Engineer: The target is the YbjN domain-containing protein from Gleimia hominis: MRNHQLFYPLDMNRLGQLLELCQIQIVAQQETAFDVVVDDMALNVGVSSDHVWMLIKSSFPVPSPGASFGGQPDDTLEDVEKALHLLTDATNEWNARCHYPNAYLARVGKQWVIRLDCAFYAEAGLTIEQFQLAFNTARSCIKQAMEELPELIPPA

The starting minibinder is: MKIANKENAKKLLKAYKKLFKRLKKKFVRRAKKAGNKKEAKDVEKWYDKLLKEMDKNFFRLKFLDDFF

Folding the sequences together gives this model.
């Protein structure tokens, strides 16, 4: 089925319509994004405030490669710095090899989280076909990153 | 963030639990392959703690805000 309708500008309303037309289940709504579940995989699908970018994201926590496994609450500065270097090197290696997703490290409380981000240019809006291609690409590449990126983190 | 209903909240919880269980298996297997039994046990406990915390705090939605 071909649909020539252009969803422009790509705001939250039109993004929601695209998700529904593609039978992608919306499970939560945020200010600039929807949380969706496809095949038991959660993704965050949003738009930039200027409606130029569609952003498809995920994230996952990783255990610290430092000495403090098991939820150590008082990691030393040295442990934190070691983990930062090792995890940053892993995300940097991923980004050097792959176009999607972009991967970067975050520290949320005392947890290390790798964030994954696929940005698609949408300043002129999107057709359903363009959205489907972008969404399926992001889903596939994020799934791949979740399988492969952990292997770039050195073992303890 | 606003989850539309309880059924949707359960779907999100299921998706994240599936991901964390898969990651747990991967990191535990890697530690065992490297001969590091202590690391394997520590990583397993770490993910199990996250899974329990997720069950405890799921309805509050703050857990998801911290992820994104």
């Amino acid at each position: 089925m071909r649909n020539h309708q252009l969803f422009y500008p790509l705001d939250m309303n039109r993004l929601g319509q695209l998700l529904e037309l593609c039978q992608i289940q919306i499970v939560a709504q945020q200010e600039t994004a929807f949380d969706v579940v496809v095949d038991d995989m959660a993704l965050n699908v949003g738009v930039s405030s200027d409606h130029v970018w569609m952003l498809i994201k995920s994230s996952f926590p990783v255990p610290s490669p430092g000495a403090s496994f098991g939820g150590q609450p008082d990691d030393t500065l040295e442990d934190v710095e070691k983990a930062l270097h090792l995890l940053t090197d892993a995300t940097n290696e991923w980004n050097a090899r792959c176009h999607y997703p972009n991967a970067y490290l975050a520290r949320v409380g005392k947890q290390w989280v790798i964030r994954l981000d696929c940005a698609f240019y949408a300043e002129a809006g999107l057709t359903i076909e363009q959205f489907q291609l972008a969404f399926n690409t992001a889903r596939s590449c994020i799934k791949q990153a979740m399988e492969e990126l952990p292997e770039l983190i050195p073992p303890a | 963030m606003k989850i539309a209903n309880k059924e949707n909240a359960k779907k999100l919880l299921k998706a994240y639990k599936k991901l964390f269980k898969r990651l747990k298996k991967k990191f535990v297997r890697r530690a065992k392959k490297a001969g590091n039994k202590k690391e394997a046990k520590d990583v397993e406990k770490w993910y199990d703690k996250l899974l329990k915390e997720m069950d405890k705090n799921f309805f509050r939605l703050k857990f998801l805000d911290d992820f994104f």

How does it sit?

Analyst: Its first helix runs from target V27, past D40 and A42, to M146 and P150, with salt bridges to D40, E147 and E151. Binder F27, W46 and Y47 gather around the target's P61–P63 loop, and the binder's tail reaches V108 and R115. All structures and binding effects here are computed estimates that experiments would have to confirm.

Engineer: That design is our first template. With N8->E and L50->W, is predicted binding more or less avid?

Analyst: Far less avid. Position 8 still touches target V27, and W50 adds target Q111 to P61, but binder K14 and V43 lose contacts. Added charge or bulk could be responsible.

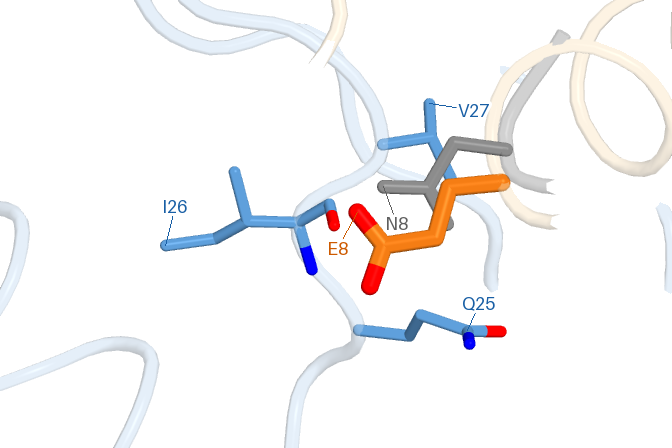
N8->E near target Q25, I26 and V27, with the old side chain gray, the new one orange and target residues blue. Throughout, dashed lines are the polar contacts of just the one model drawn; the discussion ignores those that don't recur across predictions.

Engineer: Would N36->D with W46->M be a gain or a loss?

Analyst: A predicted gain, making this the template. Loop residue 36 goes from grazing target A156 to no lasting contact. M46 keeps target V62 and P63 and trades P61 for Q111. Flexible methionine may fit this loop better, though either swap could matter, and salt bridges to target E147 are lost.

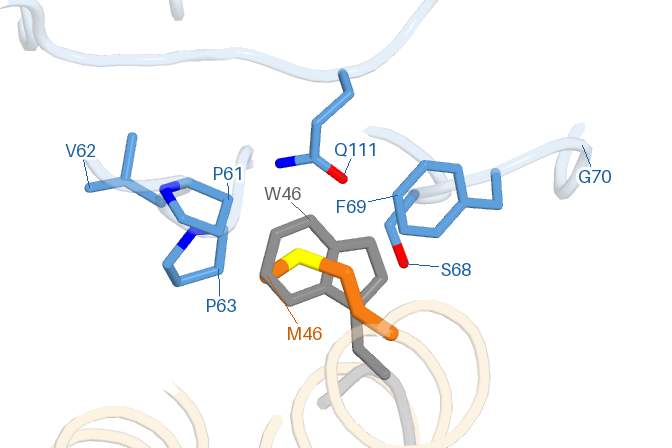
W46->M beside target P61, V62, P63 and Q111.

Engineer: Do K26->F and L50->K hurt binding?

Analyst: No, predicted binding is essentially unchanged, so the template stays. F26 lies against target P150 and E151 without the salt bridge. K50 keeps target P61 and hydrogen-bonds to Q111.

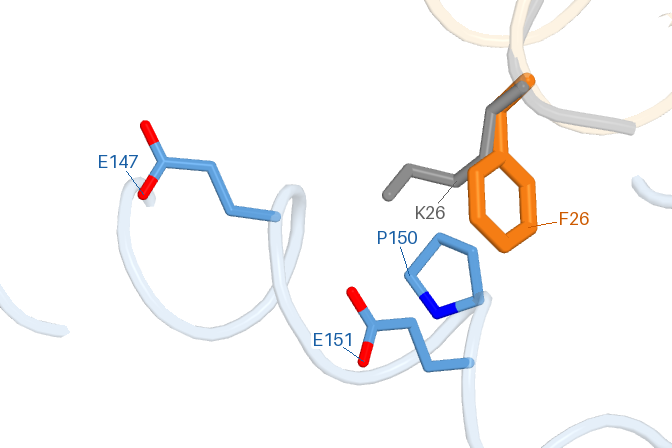
K26->F near target E147, P150 and E151.

Engineer: With A15->E, K26->I and F67->L, should we expect improvement?

Analyst: No, expect a steep decline. A15 nestles among target V37, D40, M41 and A42, whereas E15 touches only D40, and binder K18 loses its salt bridge there. I26 loosens from target P150 and E151, while L67 settles against S59 and V113. I suspect the glutamate, crowded beside another acid.

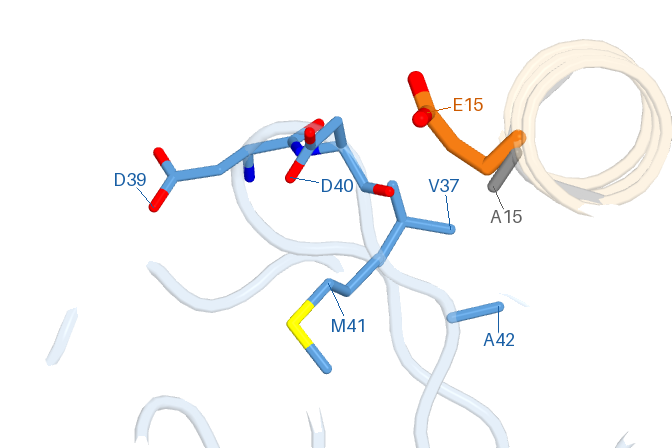
A15->E among target V37, D40, M41 and A42.

Engineer: Is a variant with L19->V, K26->G and F68->M more or less avid?

Analyst: About equally avid in the prediction, so we keep the template. V19 retains target M146, and residue 68 shifts from target S59 to N44. G26 gives up its contacts, suggesting that the lysine's salt bridge is dispensable.

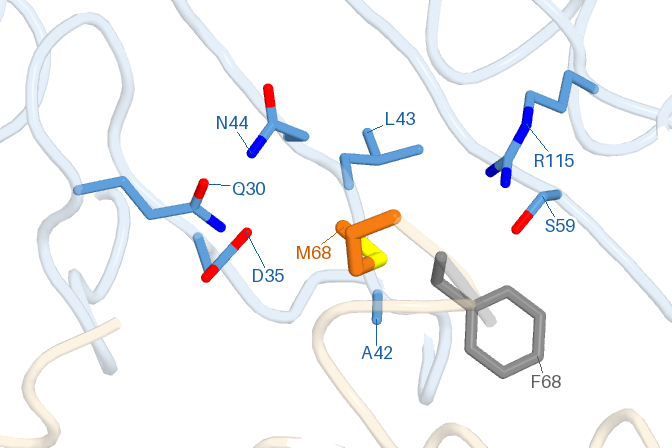
F68->M near target N44 and S59.

Engineer: M46->L with Y47->A: gain or loss?

Analyst: A large predicted loss, with no reliable placement of the binder. In the template, both residues touch target P63, and Y47 hydrogen-bonds to the backbone of P61. Alanine offers neither ring nor hydroxyl, a plausible cause, though branched leucine may contribute.

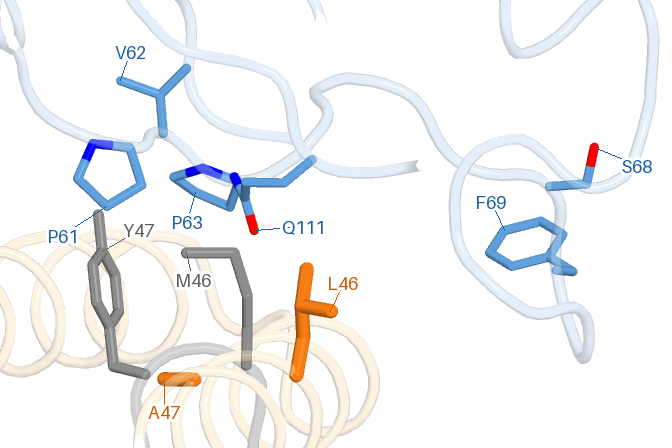
M46->L and Y47->A by target P61, V62 and P63.

Engineer: Do L19->V, F27->L and F68->I hurt?

Analyst: Yes, they weaken predicted binding. V19 again holds target M146, and I68 only brushes S59 and R115. L27 keeps target P63 but loses P150, and binder K26 and Y47 lose contacts too. Leucine may be too small to span those prolines.

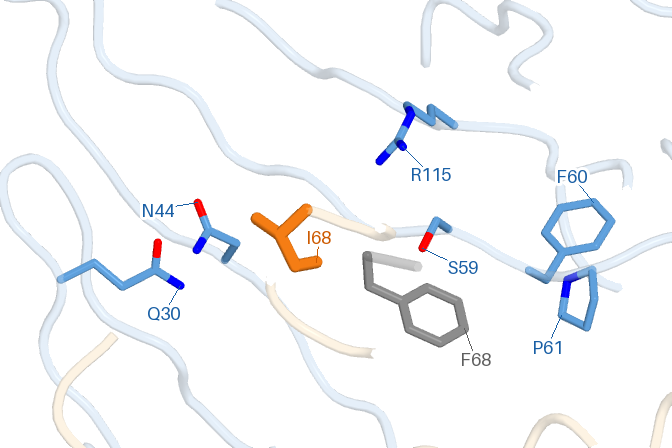
F68->I near target S59 and R115.

Engineer: Should we expect improvement from F27->E and F68->M?

Analyst: No, expect a severe decline, and the binder's position becomes uncertain. F68->M appeared harmless earlier, which points to E27: a charge probably suits the nonpolar site between target P63 and P150 poorly.

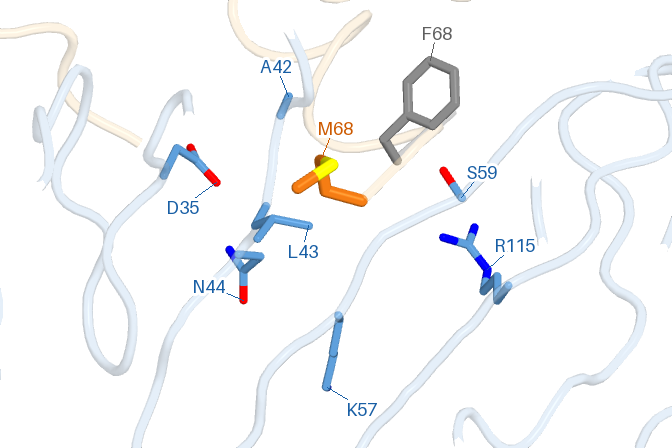
F68->M near target D35, N44 and S59.

Engineer: More or less avid with K2->L and F67->Y?

Analyst: About equally avid, as modelled, and neither is kept. Residue 2 skims target A28 either way. Y67 rests on target V113, which phenylalanine only grazed, without evident benefit.

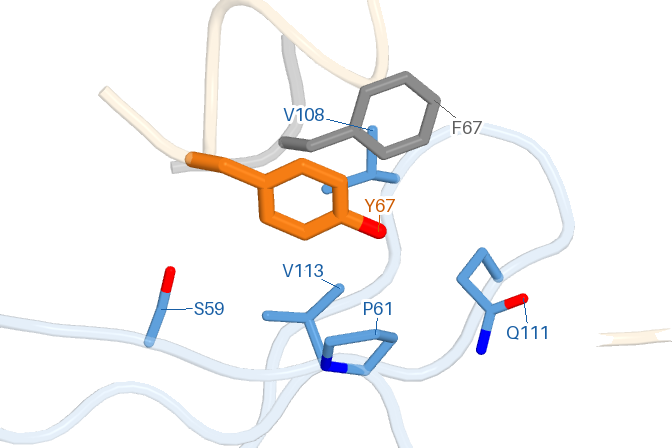
F67->Y near target S59, Q111 and V113.

Engineer: Are N8->L and F68->Y a gain or a loss?

Analyst: Neither, by prediction, so the template stands. L8 loses the hydrogen bond to target Q25 but touches both Q25 and V27. Y68 moves from target S59 to N44, K57 and S58, suggesting an adaptable tail.

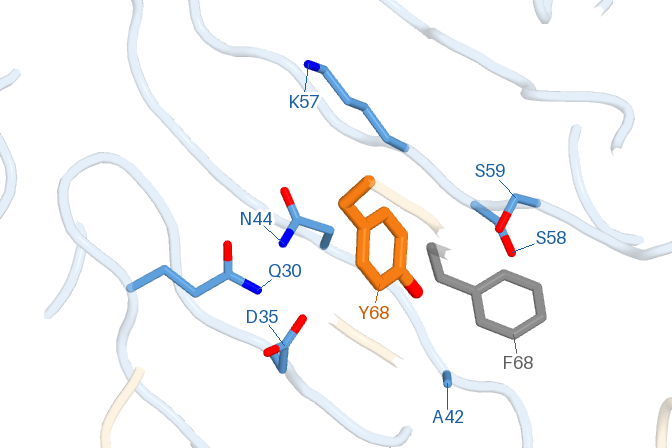
F68->Y near target N44, K57 and S58.

Engineer: Does A15->W with M46->S hurt?

Analyst: Yes, predicted binding suffers badly, and no dependable arrangement emerges. Tryptophan probably overfills alanine's niche at target V37 and A42, while serine may be too short to cover V62 and P63. Either could suffice.

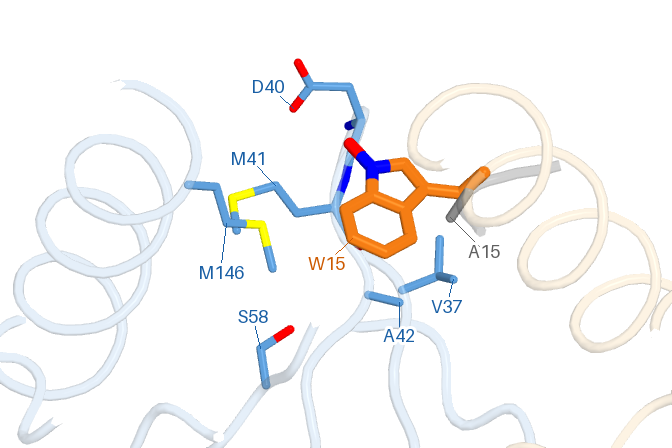
A15->W among target V37, D40, M41 and A42.

Engineer: If we introduce M1->S and F27->V, should the binder improve?

Analyst: No, expect a large decline, with the docking unresolved. In the template, M1 touches target Q30 at the edge, while F27 links P63 and P150. Shrinking that ring to valine seems the likelier cause.

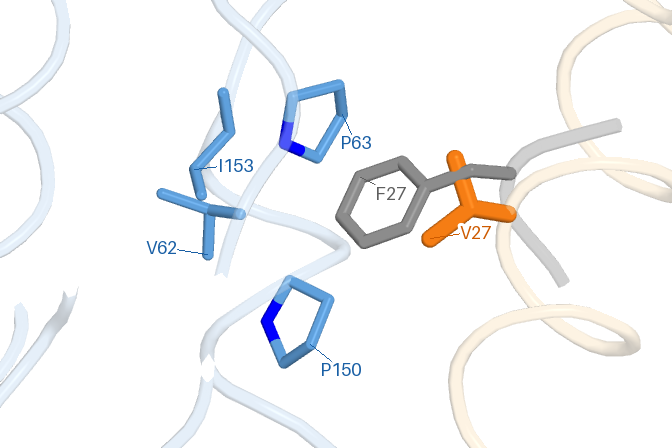
F27->V between target P63 and P150.

Engineer: Is binding more or less avid with K11->E and F27->Y?

Analyst: Less avid, the prediction says. E11 loses lysine's hydrogen bond to target Q25. Y27 still touches target P63 and P150, so either its hydroxyl is unwelcome or the charge reversal at 11 is costly.

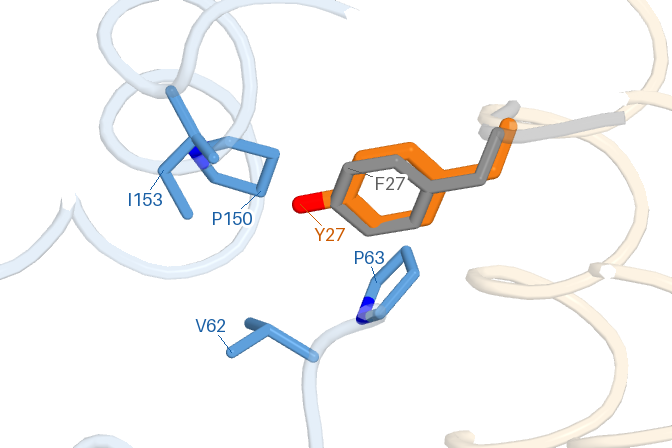
F27->Y among target V62, P63, P150 and I153.

Engineer: E39->A, V43->A and D65->R: gain or loss?

Analyst: A predicted gain, and all three enter the template. A39 loses the hydrogen bond to target A156, A43 keeps P63, and residue 65 has no lasting contact before or after. Binder F27 gains target V62 and I153, and Y47 leans on P61. Smaller side chains may let the helices settle closer, though no swap is isolated.

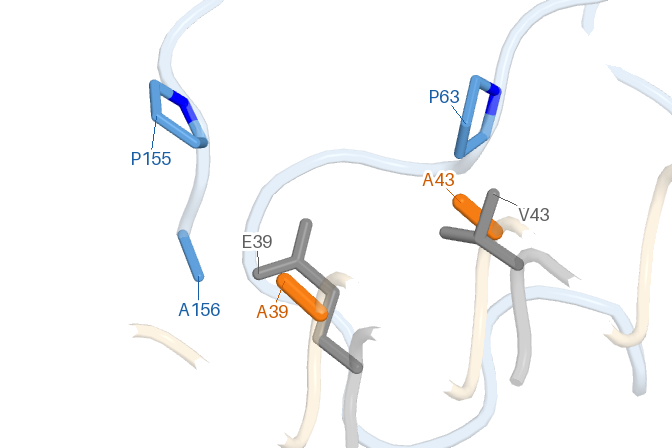
E39->A and V43->A near target P63, P155 and A156.

Engineer: Do R22->F and D66->L hurt?

Analyst: No, they are predicted to help, and both join the template. F22 lies against target E147, replacing a salt bridge. L66 keeps target V108 and the backbone hydrogen bond to R115, and adds Q111. Binder R65 also bonds to R115 through backbone, while F67 and F68 lose contacts. Leucine plausibly suits nonpolar V108 better than aspartate does.

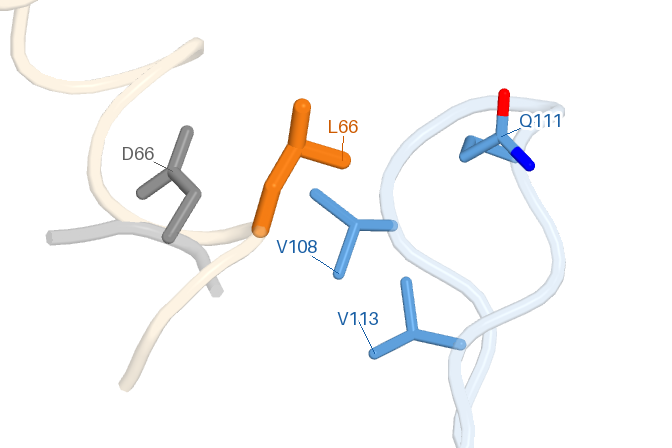
D66->L beside target V108, Q111 and V113.

Engineer: Should we expect improvement from K2->S, L64->Y and F68->I?

Analyst: No, expect no meaningful change, so the template stays. S2 preserves the backbone pairing with target Q29, which needs no particular side chain. Y64 gains a hydrogen bond to target D35, while I68 trades D35 and N44 for a backbone bond to R115.

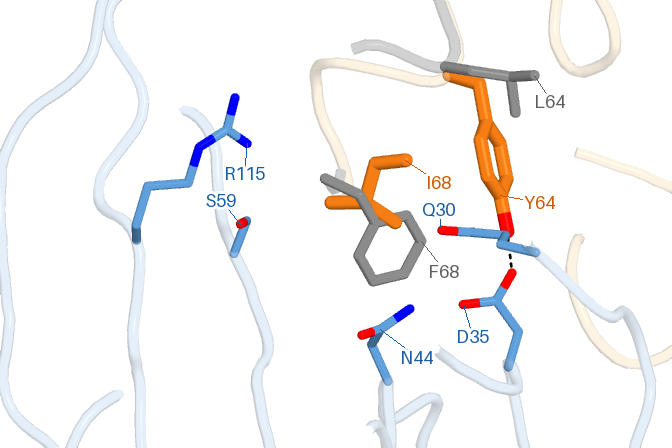
F68->I and L64->Y near target D35, N44 and R115.

Engineer: More or less avid with N5->S and R30->L?

Analyst: About equally avid in the model, and neither carries forward. Residue 5 stays off the target. R30 hydrogen-bonds to the backbone of target P150 and I153 and pairs with E151. L30 simply rests against P150 and E151, which may compensate.

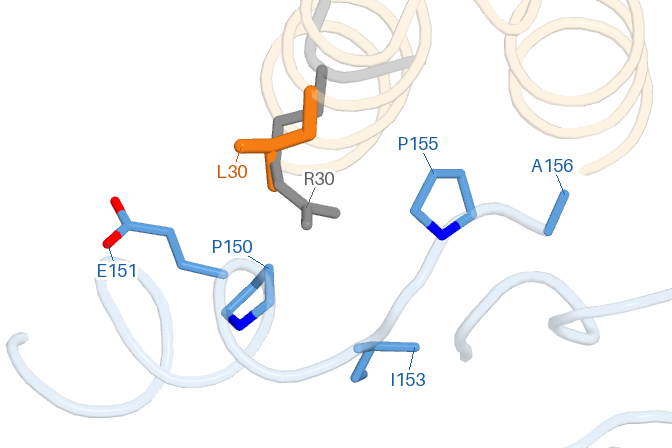
R30->L near target P150, E151 and I153.

Engineer: Would F22->H with R30->Q be a gain or a loss?

Analyst: Neither, as computed, leaving the template in place. H22 hydrogen-bonds to target E147 where phenylalanine leaned on it. Q30 keeps the bond to target P150 but loses the I153 bond and the salt bridge. Charge seems optional here.

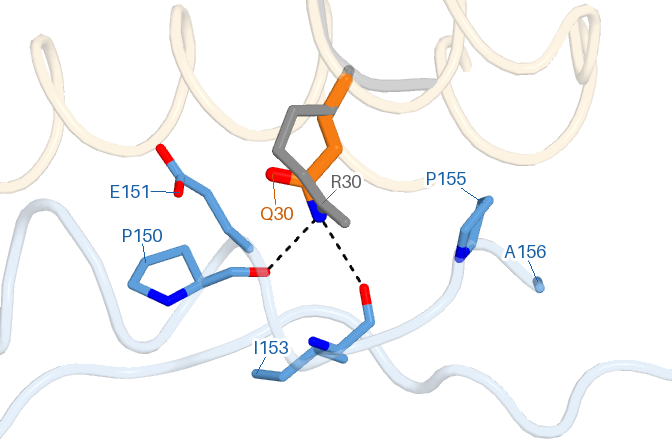
R30->Q near target P150, E151 and I153.

Engineer: Do M1->S and R30->L hurt?

Analyst: No, predicted binding is essentially unchanged, and neither is kept. S1 lets go of target A28 and Q30, and L30 again exchanges polar bonds for contact with P150 and E151. Tolerance of S1 strengthens the case against F27->V in the earlier trial.

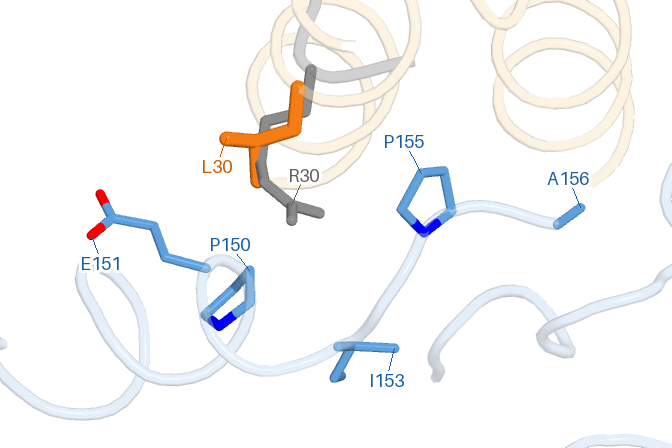
R30->L beside target P150, E151 and I153.

Engineer: Which design is best overall?

Analyst: The current template, carrying R22->F, N36->D, E39->A, V43->A, W46->M, D65->R and D66->L. It is predicted to bind far better than the start, with a confidently modelled interface. Its sequence is: MKIANKENAKKLLKAYKKLFKFLKKKFVRRAKKAGDKKAAKDAEKMYDKLLKEMDKNFFRLKFLRLFF

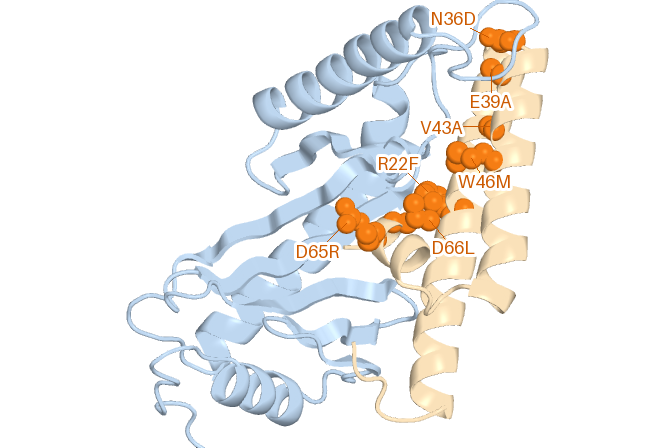
The whole final complex, with the target pale blue, the binder pale orange and side chains that differ from the start as orange spheres.

Engineer: What does this target want from a binder?

Analyst: The predictions favor close, largely nonpolar contact around target P61–P63 and P150. On the binder, that means phenylalanine at 27, methionine at 46 and tyrosine at 47, whose hydrogen bond reaches the target backbone. They also favor tiny alanine at 15, against target V37 and A42. Alanines at 39 and 43 and leucine at 66, by target V108, belong to improved designs, though the swaps come in groups and credit is shared.

Binder positions 1, 2, 26, 30, 67 and 68 look permissive, and salt bridges to target E147 and E151 seem replaceable. The predictions argue against bulk or acid at 15, replacing F27, cutting 46 or 47 down to a small residue, and the pairing of E8 with W50.